Reshaping a Minibinder for a Verrucomicrobiota Protein, Design by Design

The target is a four helix bundle protein from Verrucomicrobiota, and the sequence shown may be only one domain of it.

Target sequence: MPFSHEKLIVYQKSIHFVGWTKELLDSLPSGSYNIRNQFERASMSIPLNIAEGNGKFSDKDRCRFFQVAHGSALECAACLDVLVAQKYKEADQVKSGKDLLTEIVNLIYGLLKRFDSFLVSEEQNSYGYEEGDYEED

Starting binder sequence: DEEERLRQYLVTVAQLLHLLEEDSELFDEVLEKAQRYLGDHGVPRISVAELREIYREHGRRSPEAFADAVRARR

In silico complex, binder last:
């Protein structure tokens, strides 16, 4: 299966997730502005980082963006848990979103594993040898 | 190839903008992120205001039309 098909699948699911979050958040009271904004920002970050990673030339750069997308998906799961803990939503109201996030996380992990395998074969027999980050922090 | 990746990115942007209120802070943030991406990928002279205008004229209707119109500004 071509690599672009796998990226298309996770991209489409992440767009669907963003649509689902919009519907969920439209019913929140006005006093929930901060959690709403945080969740919306995290949800948008998933497909944007998948698309941006797909546009990069090097596998190292692609992996960086896919890792950000992965972290954003986990942040979304945490935001759903917070909405339930704060009594804005019931557990069954967020279940389908959490199930979709689980699918998204697993798909991103699969993309990252393909790159890790590729990068590992480049580095073979390395015991903690560091690839040059393109820039120093 | 790079053209297709740029097109896919711009389609993503328009699809997300469809889900946001046009006067929202997050709508503006998505456009700002898109402008920075475009600067790195061959469309360096496009402003956020121009992206917003292209969205209003083409992108509301079709994510593909948004991508085509932005790419035509190169």
């Amino acid at each position: 299966m071509p690599f672009s098909h796998e990226k298309l699948i996770v991209y489409q699911k992440s767009i669907h997730f963003v649509g689902w979050t919009k519907e969920l958040l439209d019913s929140l009271p006005s006093g929930s502005y901060n959690i709403r904004n945080q969740f919306e920002r995290a949800s948008m970050s998933i497909p944007l980082n998948i698309a941006e990673g797909n546009g990069k030339f090097s596998d190292k750069d692609r992996c960086r963006f896919f890792q950000v997308a992965h972290g954003s998906a986990l942040e979304c799961a945490a935001c759903l848990d917070v909405l339930v803990a704060q009594k804005y939503k019931e557990a069954d109201q967020v279940k389908s979103g959490k199930d979709l996030l689980t699918e998204i996380v697993n798909l991103i992990y699969g993309l990252l594993k393909r790159f890790d395998s590729f990068l590992v074969s480049e580095e073979q027999n390395s015991y903690g040898y560091e690839e040059g980050d393109y820039e120093e922090d | 190839d790079e053209e297709e990746r740029l097109r896919q990115y711009l389609v993503t942007v328009a699809q997300l903008l469809h889900l946001l209120e046009e006067d929202s802070e997050l709508f503006d943030e998505v456009l700002e992120k898109a402008q920075r991406y475009l600067g790195d990928h061959g469309v360096p002279r496009i402003s956020v205001a121009e992206l917003r205008e292209i969205y209003r004229e083409h992108g509301r209707r079709s994510p593909e039309a948004f991508a085509d119109a932005v790419r035509a500004r190169r």

Every structure described here was predicted by computer, and every verdict on binding was computed from those structures, not measured.

1. The first design made three substitutions in the 74-residue binder: p.Val11Ile and p.Leu16Asp on helix 1, and p.Glu21Leu in the loop after it. Val11 had grazed the target's Tyr11, and Glu21 had brushed the target's Lys22. Leu16 had lain against a greasy patch of the target: Ile15, Val18, Met44, Pro47 and Leu48. Together, the three changes were predicted to make a looser binder than the starting design, which stayed the best design so far. The model did not settle on a placement for this variant, so its new contacts can't be read. A likely factor is Asp16, which would bring a negative charge to a nonpolar patch, though the trio was only tested together.

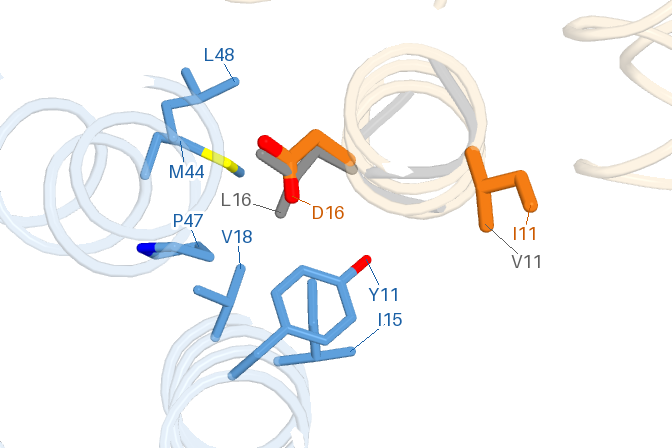
Close-up of p.Leu16Asp and p.Val11Ile laid onto the earlier design's pose, with the old side chains gray, the new ones orange, and the target's Tyr11, Ile15, Val18, Met44, Pro47 and Leu48 blue. In every panel, a dashed line is a polar contact in that particular model; the discussion ignores those that don't recur across predictions.

2. The second design combined p.Glu2Val on helix 1, p.Leu20His in the loop and p.Lys33Glu on helix 2. Glu2 had only skimmed the target's Phe57, Leu20 had rested on the target's Met44, and Lys33 had lain along the target's Leu48. Here's what the set was predicted to do to this binder: it lowered affinity, so none of it was kept. Again there was no dependable placement to inspect. One plausible cause is Glu33, whose negative charge would sit near the target's Glu52 and be repelled by it, but the other two changes may share the blame.

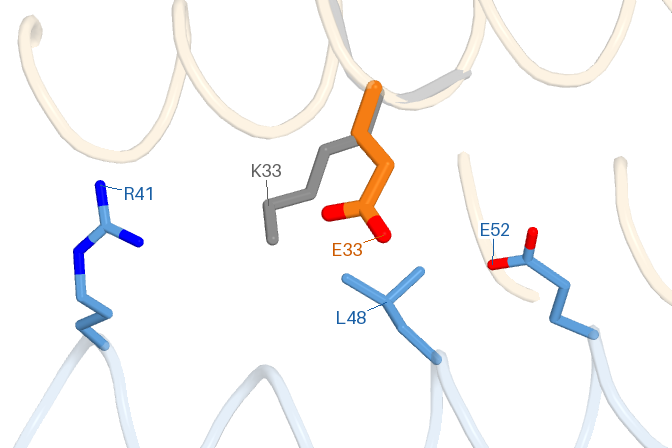
Close-up of p.Lys33Glu laid onto the earlier design's pose, with the target's Arg41, Leu48 and Glu52.

3. Next came p.Arg5Glu on helix 1, p.Leu20Tyr in the loop and p.Leu26Asp on helix 2. Arg5 had hydrogen-bonded to the backbone of the target's Asn54 and lain over Asn54 and Gly55, while sitting near a like charge, the target's Arg62. Leu20 had touched Met44, and Leu26 had covered parts of the target's Glu40 and Arg41. With these three substitutions, the binder was predicted to hold the target less firmly, and the starting design still led. No reliable new contacts came out of the model. Asp26 probably cost something, since it is shorter than leucine and lacks its nonpolar surface, but the design can't separate the three effects.

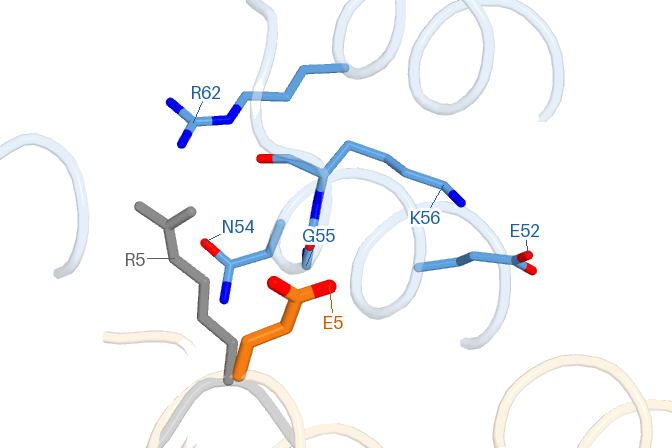
Close-up of p.Arg5Glu laid onto the earlier design's pose, with the target's Glu52, Asn54, Gly55, Lys56 and Arg62.

4. This design changed one residue, p.Leu16Phe, on helix 1. As before, Leu16 started out against the target's Ile15, Val18, Met44, Pro47 and Leu48. The substitution was predicted to make a looser binder than the best design so far, so Leu16 stayed. Phe16 had no trustworthy placement. Because this was a lone change, the loss belongs to it. Phenylalanine is also nonpolar, so the likelier problem is size: its ring may be too bulky for the space leucine filled.

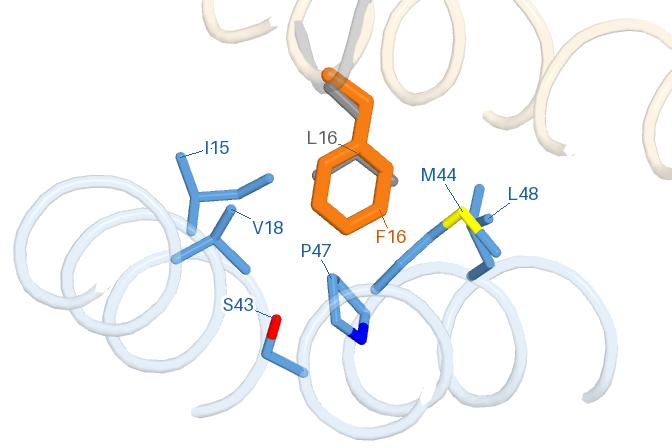
Close-up of p.Leu16Phe, with the target's Ile15, Val18, Ser43, Met44, Pro47 and Leu48.

5. Two substitutions were paired here: p.Leu19Met, near the end of helix 1, and p.Lys33Arg on helix 2. Leu19 had lain against the target's Val18 and Gly19, and Lys33 along its Leu48. Here's what the pair was predicted to do: it raised affinity, and both changes were carried forward in a new best design. Met19 kept the same two neighbors. Arg33 kept Leu48 and added a hydrogen bond to the target's Asn49 and a salt bridge with its Glu52. Those added polar contacts probably helped, although Met19 was never tested apart from Arg33.

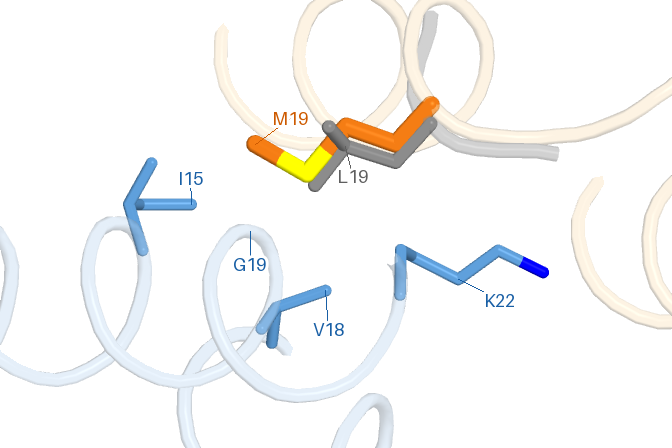
Close-up of p.Leu19Met, with the target's Ile15, Val18, Gly19 and Lys22.

6. The next design made a single substitution, p.Glu2Asp, at the start of helix 1. Glu2 had no lasting contact with the target in the current best design. With p.Glu2Asp, the binder was predicted to hold the target about as firmly as before, and Glu2 was retained. Asp2 made no steady contact either. Elsewhere, the binder's Leu26 no longer lay against the target's Met44. The near-tie fits a position that sits clear of the target and a swap that preserves the negative charge.

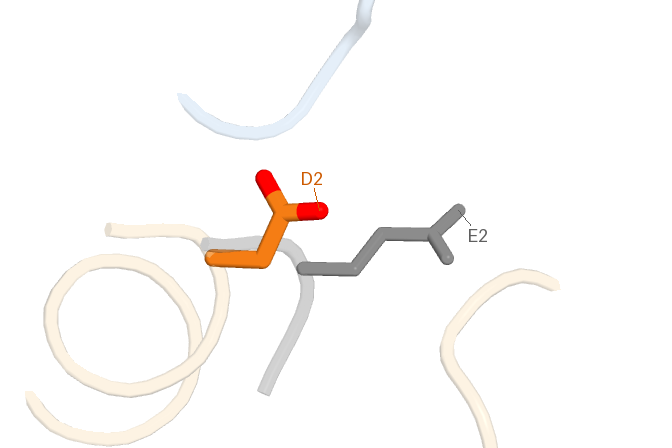
Close-up of p.Glu2Asp, with no target residue near enough to be drawn.

7. Three positions changed at once: p.Leu16Tyr on helix 1, and p.Leu26Arg and p.Arg33His on helix 2. Leu16 faced its usual nonpolar patch. Leu26 lay against the target's Glu40 and Met44, while Arg33 touched Leu48, hydrogen-bonded to Asn49 and paired with Glu52. The set was predicted to make a much looser binder than the best design so far, which was left unchanged. The model offered no usable contacts for the variant. Arg26 may have contributed by placing a positive charge near the target's Arg41, but the drop can't be divided among the three.

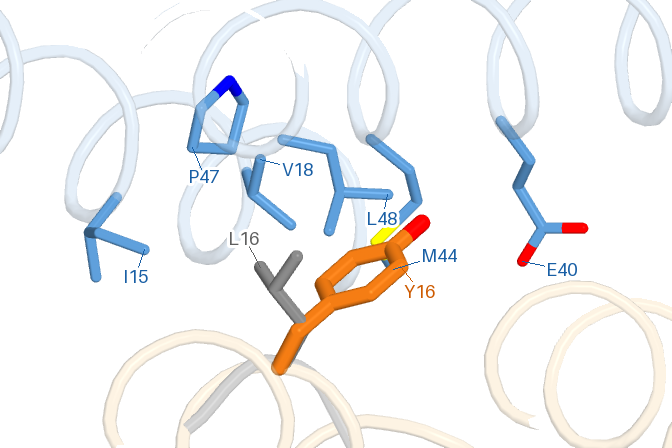
Close-up of p.Leu16Tyr laid onto the earlier design's pose, with the target's Ile15, Val18, Glu40, Met44, Pro47 and Leu48.

8. All three substitutions in this design fell on helix 1: p.Glu4Pro, p.Gln8Arg and p.Met19Val. Glu4 had touched the target's Pro2, Gln8 its Phe3, and Met19 its Val18 and Gly19. Here's what the trio was predicted to do to this binder: it lowered affinity, and all three original residues remained. The new side chains could not be placed with confidence. Valine is shorter than methionine and would probably cover less of Val18 and Gly19, though this is only one possible contributor.

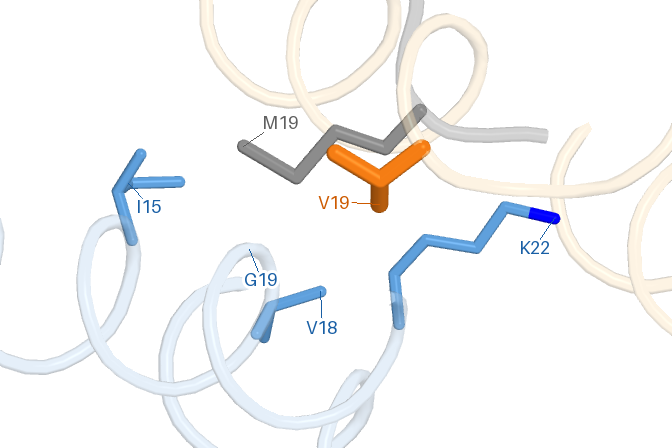
Close-up of p.Met19Val, with the target's Ile15, Val18, Gly19 and Lys22.

9. Here p.Leu20Val in the loop joined p.Leu26Met and p.Tyr37Leu on helix 2. Leu20 had rested on the target's Met44, Leu26 on Glu40 and Met44, and Tyr37 on Glu52. With these substitutions, the binder was predicted to hold the target less firmly, so the best design so far carried on without them. Their contacts were left unresolved. Val20 is a shorter side chain than leucine and may have reached Met44 less well, but its share of the loss is unknown.

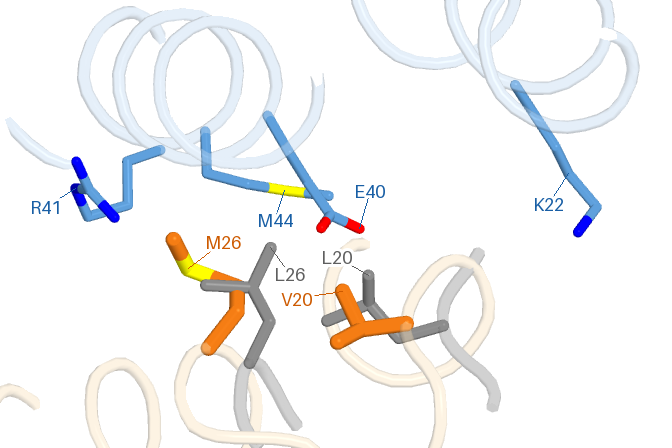
Close-up of p.Leu26Met and p.Leu20Val, with the target's Lys22, Glu40, Arg41 and Met44.

10. This design brought together p.Glu4Ala and p.Arg5Trp on helix 1 with p.Arg33His on helix 2. Glu4 had touched the target's Pro2. Arg5 had lain over Gly55, near the like-charged Arg62, and Arg33 had held Leu48, Asn49 and Glu52. The combination was predicted to make a looser binder than the best design so far, and it was set aside. This time the contacts were readable. Ala4 made no steady contact, and Trp5 settled on the target's Ala51 and Asn54. His33 kept Leu48 and a hydrogen bond to Glu52 but lost Asn49 and the salt bridge. The backbone of the binder's Met19 gained a hydrogen bond to Lys22, while Gln8 lost Phe3, Tyr9 lost Glu52 and Thr12 lost Ala51. Histidine usually carries less positive charge than arginine, which probably weakened the pairing with Glu52.

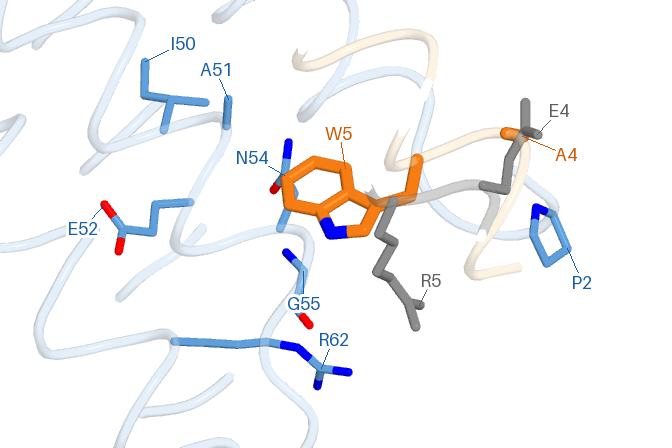
Close-up of p.Arg5Trp and p.Glu4Ala, with the target's Pro2, Ile50, Ala51, Glu52, Asn54, Gly55 and Arg62.

11. Helix 1 received p.Arg7Lys and p.Gln8Ala, and helix 2 received p.Arg33Leu. Arg7 had no steady target contact, Gln8 touched the target's Phe3, and Arg33 had its contacts to Leu48, Asn49 and Glu52. Here's what the three were predicted to do together: they lowered affinity by a wide margin, and the best design so far kept its residues. No firm placement emerged. Leu33 could still offer nonpolar contact, but it can neither hydrogen-bond through its side chain nor pair with Glu52's charge, a likely part of the loss.

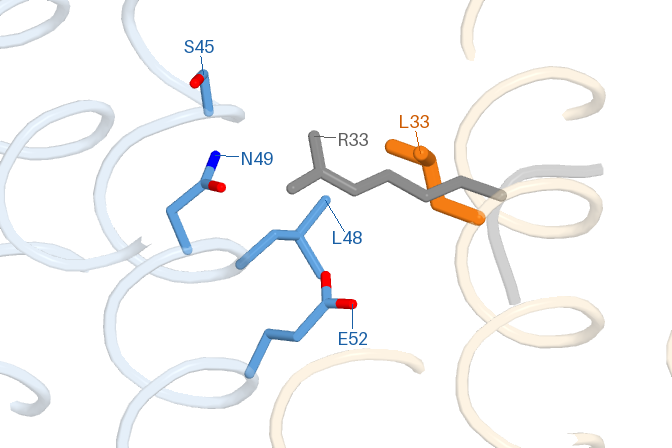
Close-up of p.Arg33Leu, with the target's Ser45, Leu48, Asn49 and Glu52.

12. This design joined p.Gln8Arg and p.Leu16Phe on helix 1 to p.Tyr37Trp on helix 2. Gln8 had touched the target's Phe3, Leu16 its nonpolar patch, and Tyr37 its Glu52. With the three in place, the binder was predicted to hold the target far less firmly, and none was adopted. The model again left the interface uncertain. The extra bulk of Phe16 is a reasonable suspect, since the same change was unfavorable alone in the earlier background, but Arg8 and Trp37 could also have contributed.

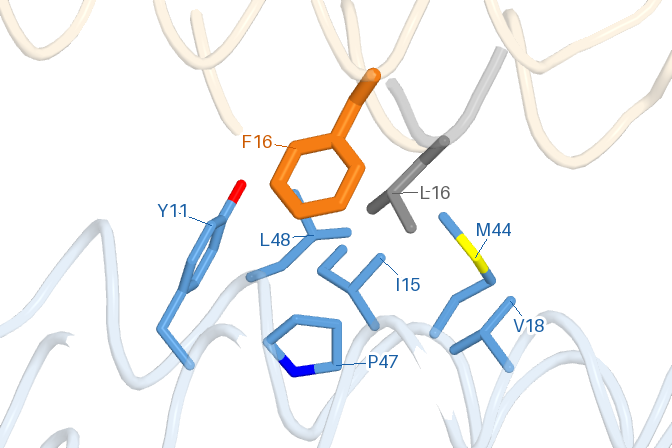
Close-up of p.Leu16Phe, with the target's Tyr11, Ile15, Val18, Met44, Pro47 and Leu48.

13. Two charged residues were altered: p.Arg5Glu on helix 1 and p.Glu29Gln on helix 2. Arg5 had lain over the target's Gly55, close to Arg62, and Glu29 had formed a salt bridge with Arg41. The pair was predicted to make a looser binder than the best design so far, so Arg5 and Glu29 both stayed. Glu5 merely skimmed Asn54 and Gly55, and Gln29 only grazed Arg41. The binder's Glu4 and Gln8 also lost their contacts with Pro2 and Phe3. Glutamine is neutral, so losing the salt bridge probably mattered, alongside whatever Glu5 cost.

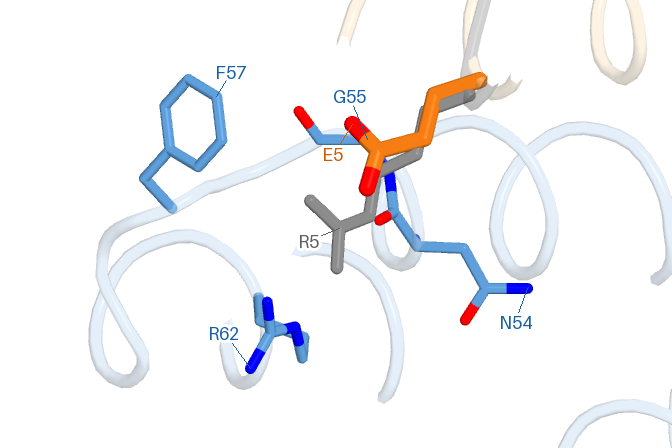
Close-up of p.Arg5Glu, with the target's Asn54, Gly55, Phe57 and Arg62.

14. The next pair was p.Met19Leu on helix 1, which restored the starting residue, and p.Arg33Asn on helix 2. Met19 had lain against the target's Val18 and Gly19; Arg33 had touched Leu48, bonded to Asn49 and paired with Glu52. Here's what the pair was predicted to do to this binder: it lowered affinity sharply, and Met19 and Arg33 were retained. No clear contacts could be assigned. Asparagine is shorter than arginine and uncharged, so it likely gave up the pairing with Glu52, though Leu19 was not tested separately.

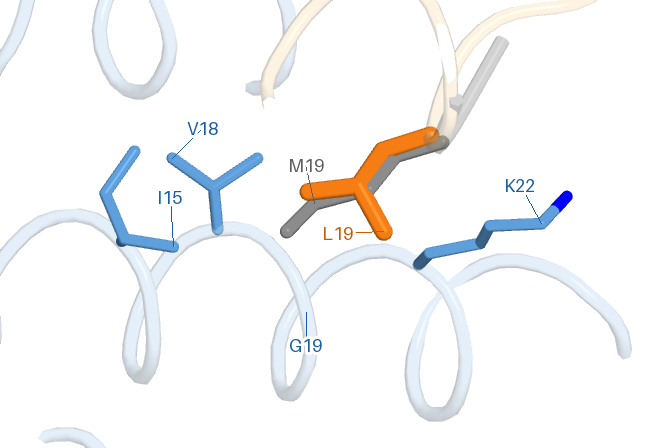
Close-up of p.Met19Leu, with the target's Ile15, Val18, Gly19 and Lys22.

15. This design put p.Tyr9Phe and p.Gln15Thr on helix 1 and p.His41Tyr in the loop after helix 2. Tyr9 had lain against the target's Ala51 and Glu52, Gln15 had hydrogen-bonded to its Tyr11, and His41 had grazed Gly55 and Lys56. With all three, the binder was predicted to hold the target much more firmly, and they were carried forward as a set. Phe9 kept Ala51 and Glu52. Thr15 exchanged the bond to Tyr11 for contact with Ile15, and Tyr41 hydrogen-bonded to the backbone of Gly55. Gln8 picked up a bond to Tyr11. On the other side of the ledger, Asp40 came near the like-charged Glu52, Leu16 lost Ile15 and Leu26 lost Met44. Phe9 probably suits its site by keeping the aromatic ring without a hydroxyl that had no listed partner, but the gain belongs to the trio.

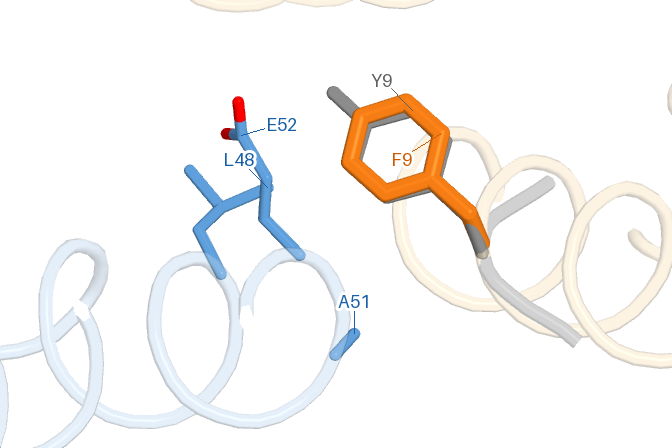
Close-up of p.Tyr9Phe, with the target's Leu48, Ala51 and Glu52.

16. A single substitution followed, p.Val30Ile on helix 2. Val30 had only grazed the target's Leu48. The change was predicted to make a tighter binder than the best design so far, and Ile30 was carried forward. It touched both Met44 and Leu48, still lightly, and the binder's Asp40 was no longer close to Glu52. Isoleucine's slightly larger nonpolar side chain probably suits these two nonpolar neighbors, and here the gain can be assigned to one change.

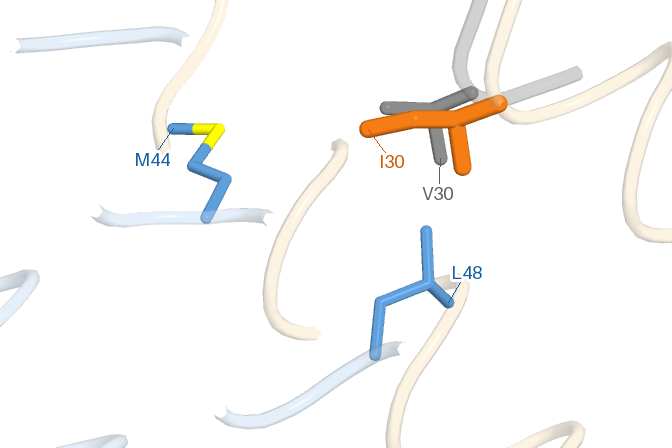
Close-up of p.Val30Ile, with the target's Met44 and Leu48.

17. The following design combined p.Arg5Tyr and p.Phe9Arg on helix 1 with p.Glu29Asn on helix 2. Arg5 had lain over the target's Asn54 and Gly55, near Arg62; Phe9 had covered Ala51 and Glu52; and Glu29 had paired with Arg41. Here's what the trio was predicted to do: it lowered affinity greatly, and the best design so far was unaffected. The variant's contacts were too uncertain to describe. Arg9 would give up the nonpolar ring that lay against Ala51, a probable cost, but the three losses can't be told apart.

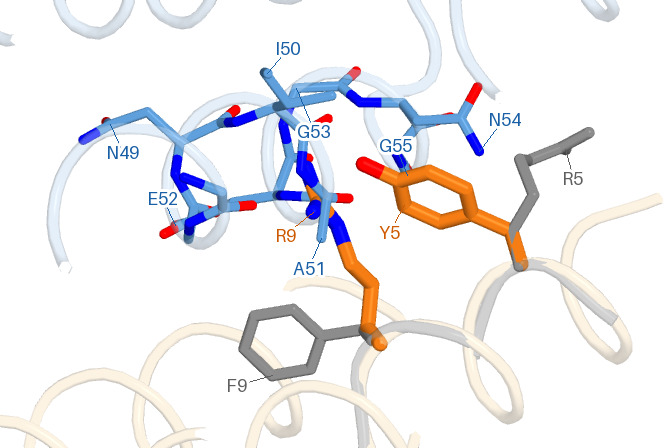
Close-up of p.Arg5Tyr and p.Phe9Arg laid onto the earlier design's pose, with target residues from Pro47 to Gly55.

18. This design changed p.Glu32Arg on helix 2 and p.Tyr41Phe and p.Val43Leu in the loop beyond it. None of the three original residues had a steady contact with the target in the current best design; even the bond from Tyr41 to Gly55 was no longer present. With these substitutions, the binder was predicted to hold the target about equally firmly, and the original residues were kept. Phe41 lightly touched Gly55, while Arg32 and Leu43 stayed clear. The small effect fits the lack of contact at these positions.

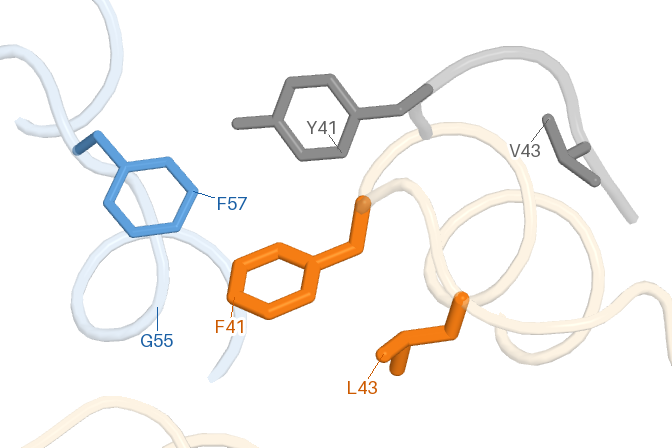
Close-up of p.Tyr41Phe and p.Val43Leu, the old binder laid onto the new pose, with the target's Gly55 and Phe57.

19. Another design paired p.Leu26Phe and p.Arg33Phe on helix 2 with p.Asp40Thr in the loop. Leu26 had lain against the target's Arg41, Arg33 had held Leu48, Asn49 and Glu52, and Asp40 had formed a salt bridge with Lys56. The set was predicted to make a far looser binder than the best design so far, and it was not adopted. No dependable contacts replaced the old ones. Phe33 and Thr40 are both uncharged, so two salt bridges were probably lost, with Phe26 a possible further cost.

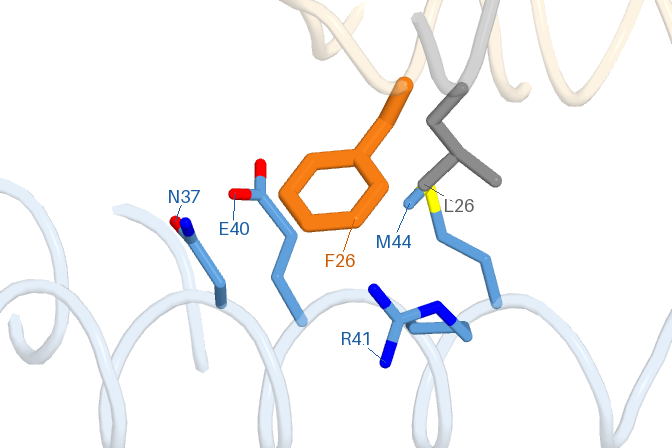
Close-up of p.Leu26Phe, with the target's Asn37, Glu40, Arg41 and Met44.

The best design overall was the one completed by p.Val30Ile. It carries p.Tyr9Phe, p.Gln15Thr, p.Leu19Met, p.Val30Ile, p.Lys33Arg and p.His41Tyr, and it was predicted to bind far better than the starting design.

Final binder sequence: DEEERLRQFLVTVATLLHMLEEDSELFDEILERAQRYLGDYGVPRISVAELREIYREHGRRSPEAFADAVRARR

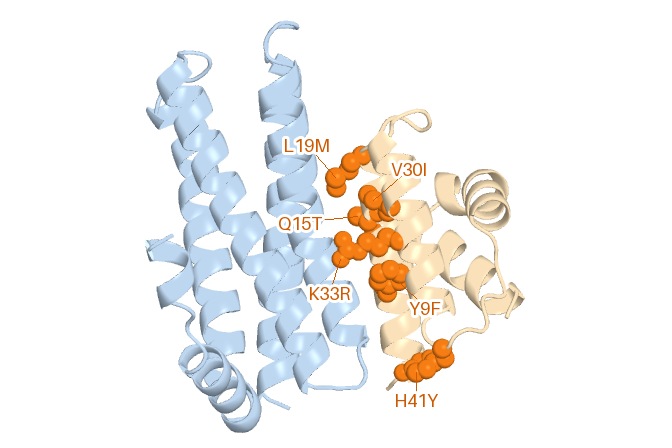
The whole final complex, with the target pale blue, the binder pale orange, and the side chains that differ from the start shown as orange spheres.

What does this target want from a binder? The predictions favor a nonpolar center with charges matched around it. Leu16 is the clearest anchor, resting on the target's Met44, Pro47 and Leu48. Phenylalanine was unfavorable there even alone, and aspartate and tyrosine appeared only in losing sets, so leucine is the safest choice. Nearby, Met19, Leu20 and Leu26 also favor medium-sized nonpolar side chains, but every test of them was shared with other changes. Ile30 has firmer support, because its modest gain in nonpolar surface was tested alone.

Position 9 favors an aromatic ring against Ala51 and Glu52, with phenylalanine part of the strongest predicted gain and arginine part of a large loss. Thr15 came in with that same gain, so its own value remains open. Thr12, which touches Tyr11 and Ala51, was never varied.

Around this center, charge matters. Arg33 is the favored residue beside Leu48, Asn49 and Glu52; glutamate, histidine, leucine, asparagine and phenylalanine all appeared in losing sets. Glu29 suits Arg41, and Asp40 suits Lys56, though their replacements were never isolated. Arg5 is less tidy: it sits near the like-charged Arg62, yet designs replacing it with glutamate, tryptophan or tyrosine all fared worse. Tyr37, beside Glu52 and Gly55, also looks worth keeping, with the same caution.

The predictions advise against putting charge into the nonpolar center, overfilling the space at Leu16, or giving up matched charges at the rim. Positions with little target contact, such as Glu2, appear more forgiving, and are less likely to repay further changes.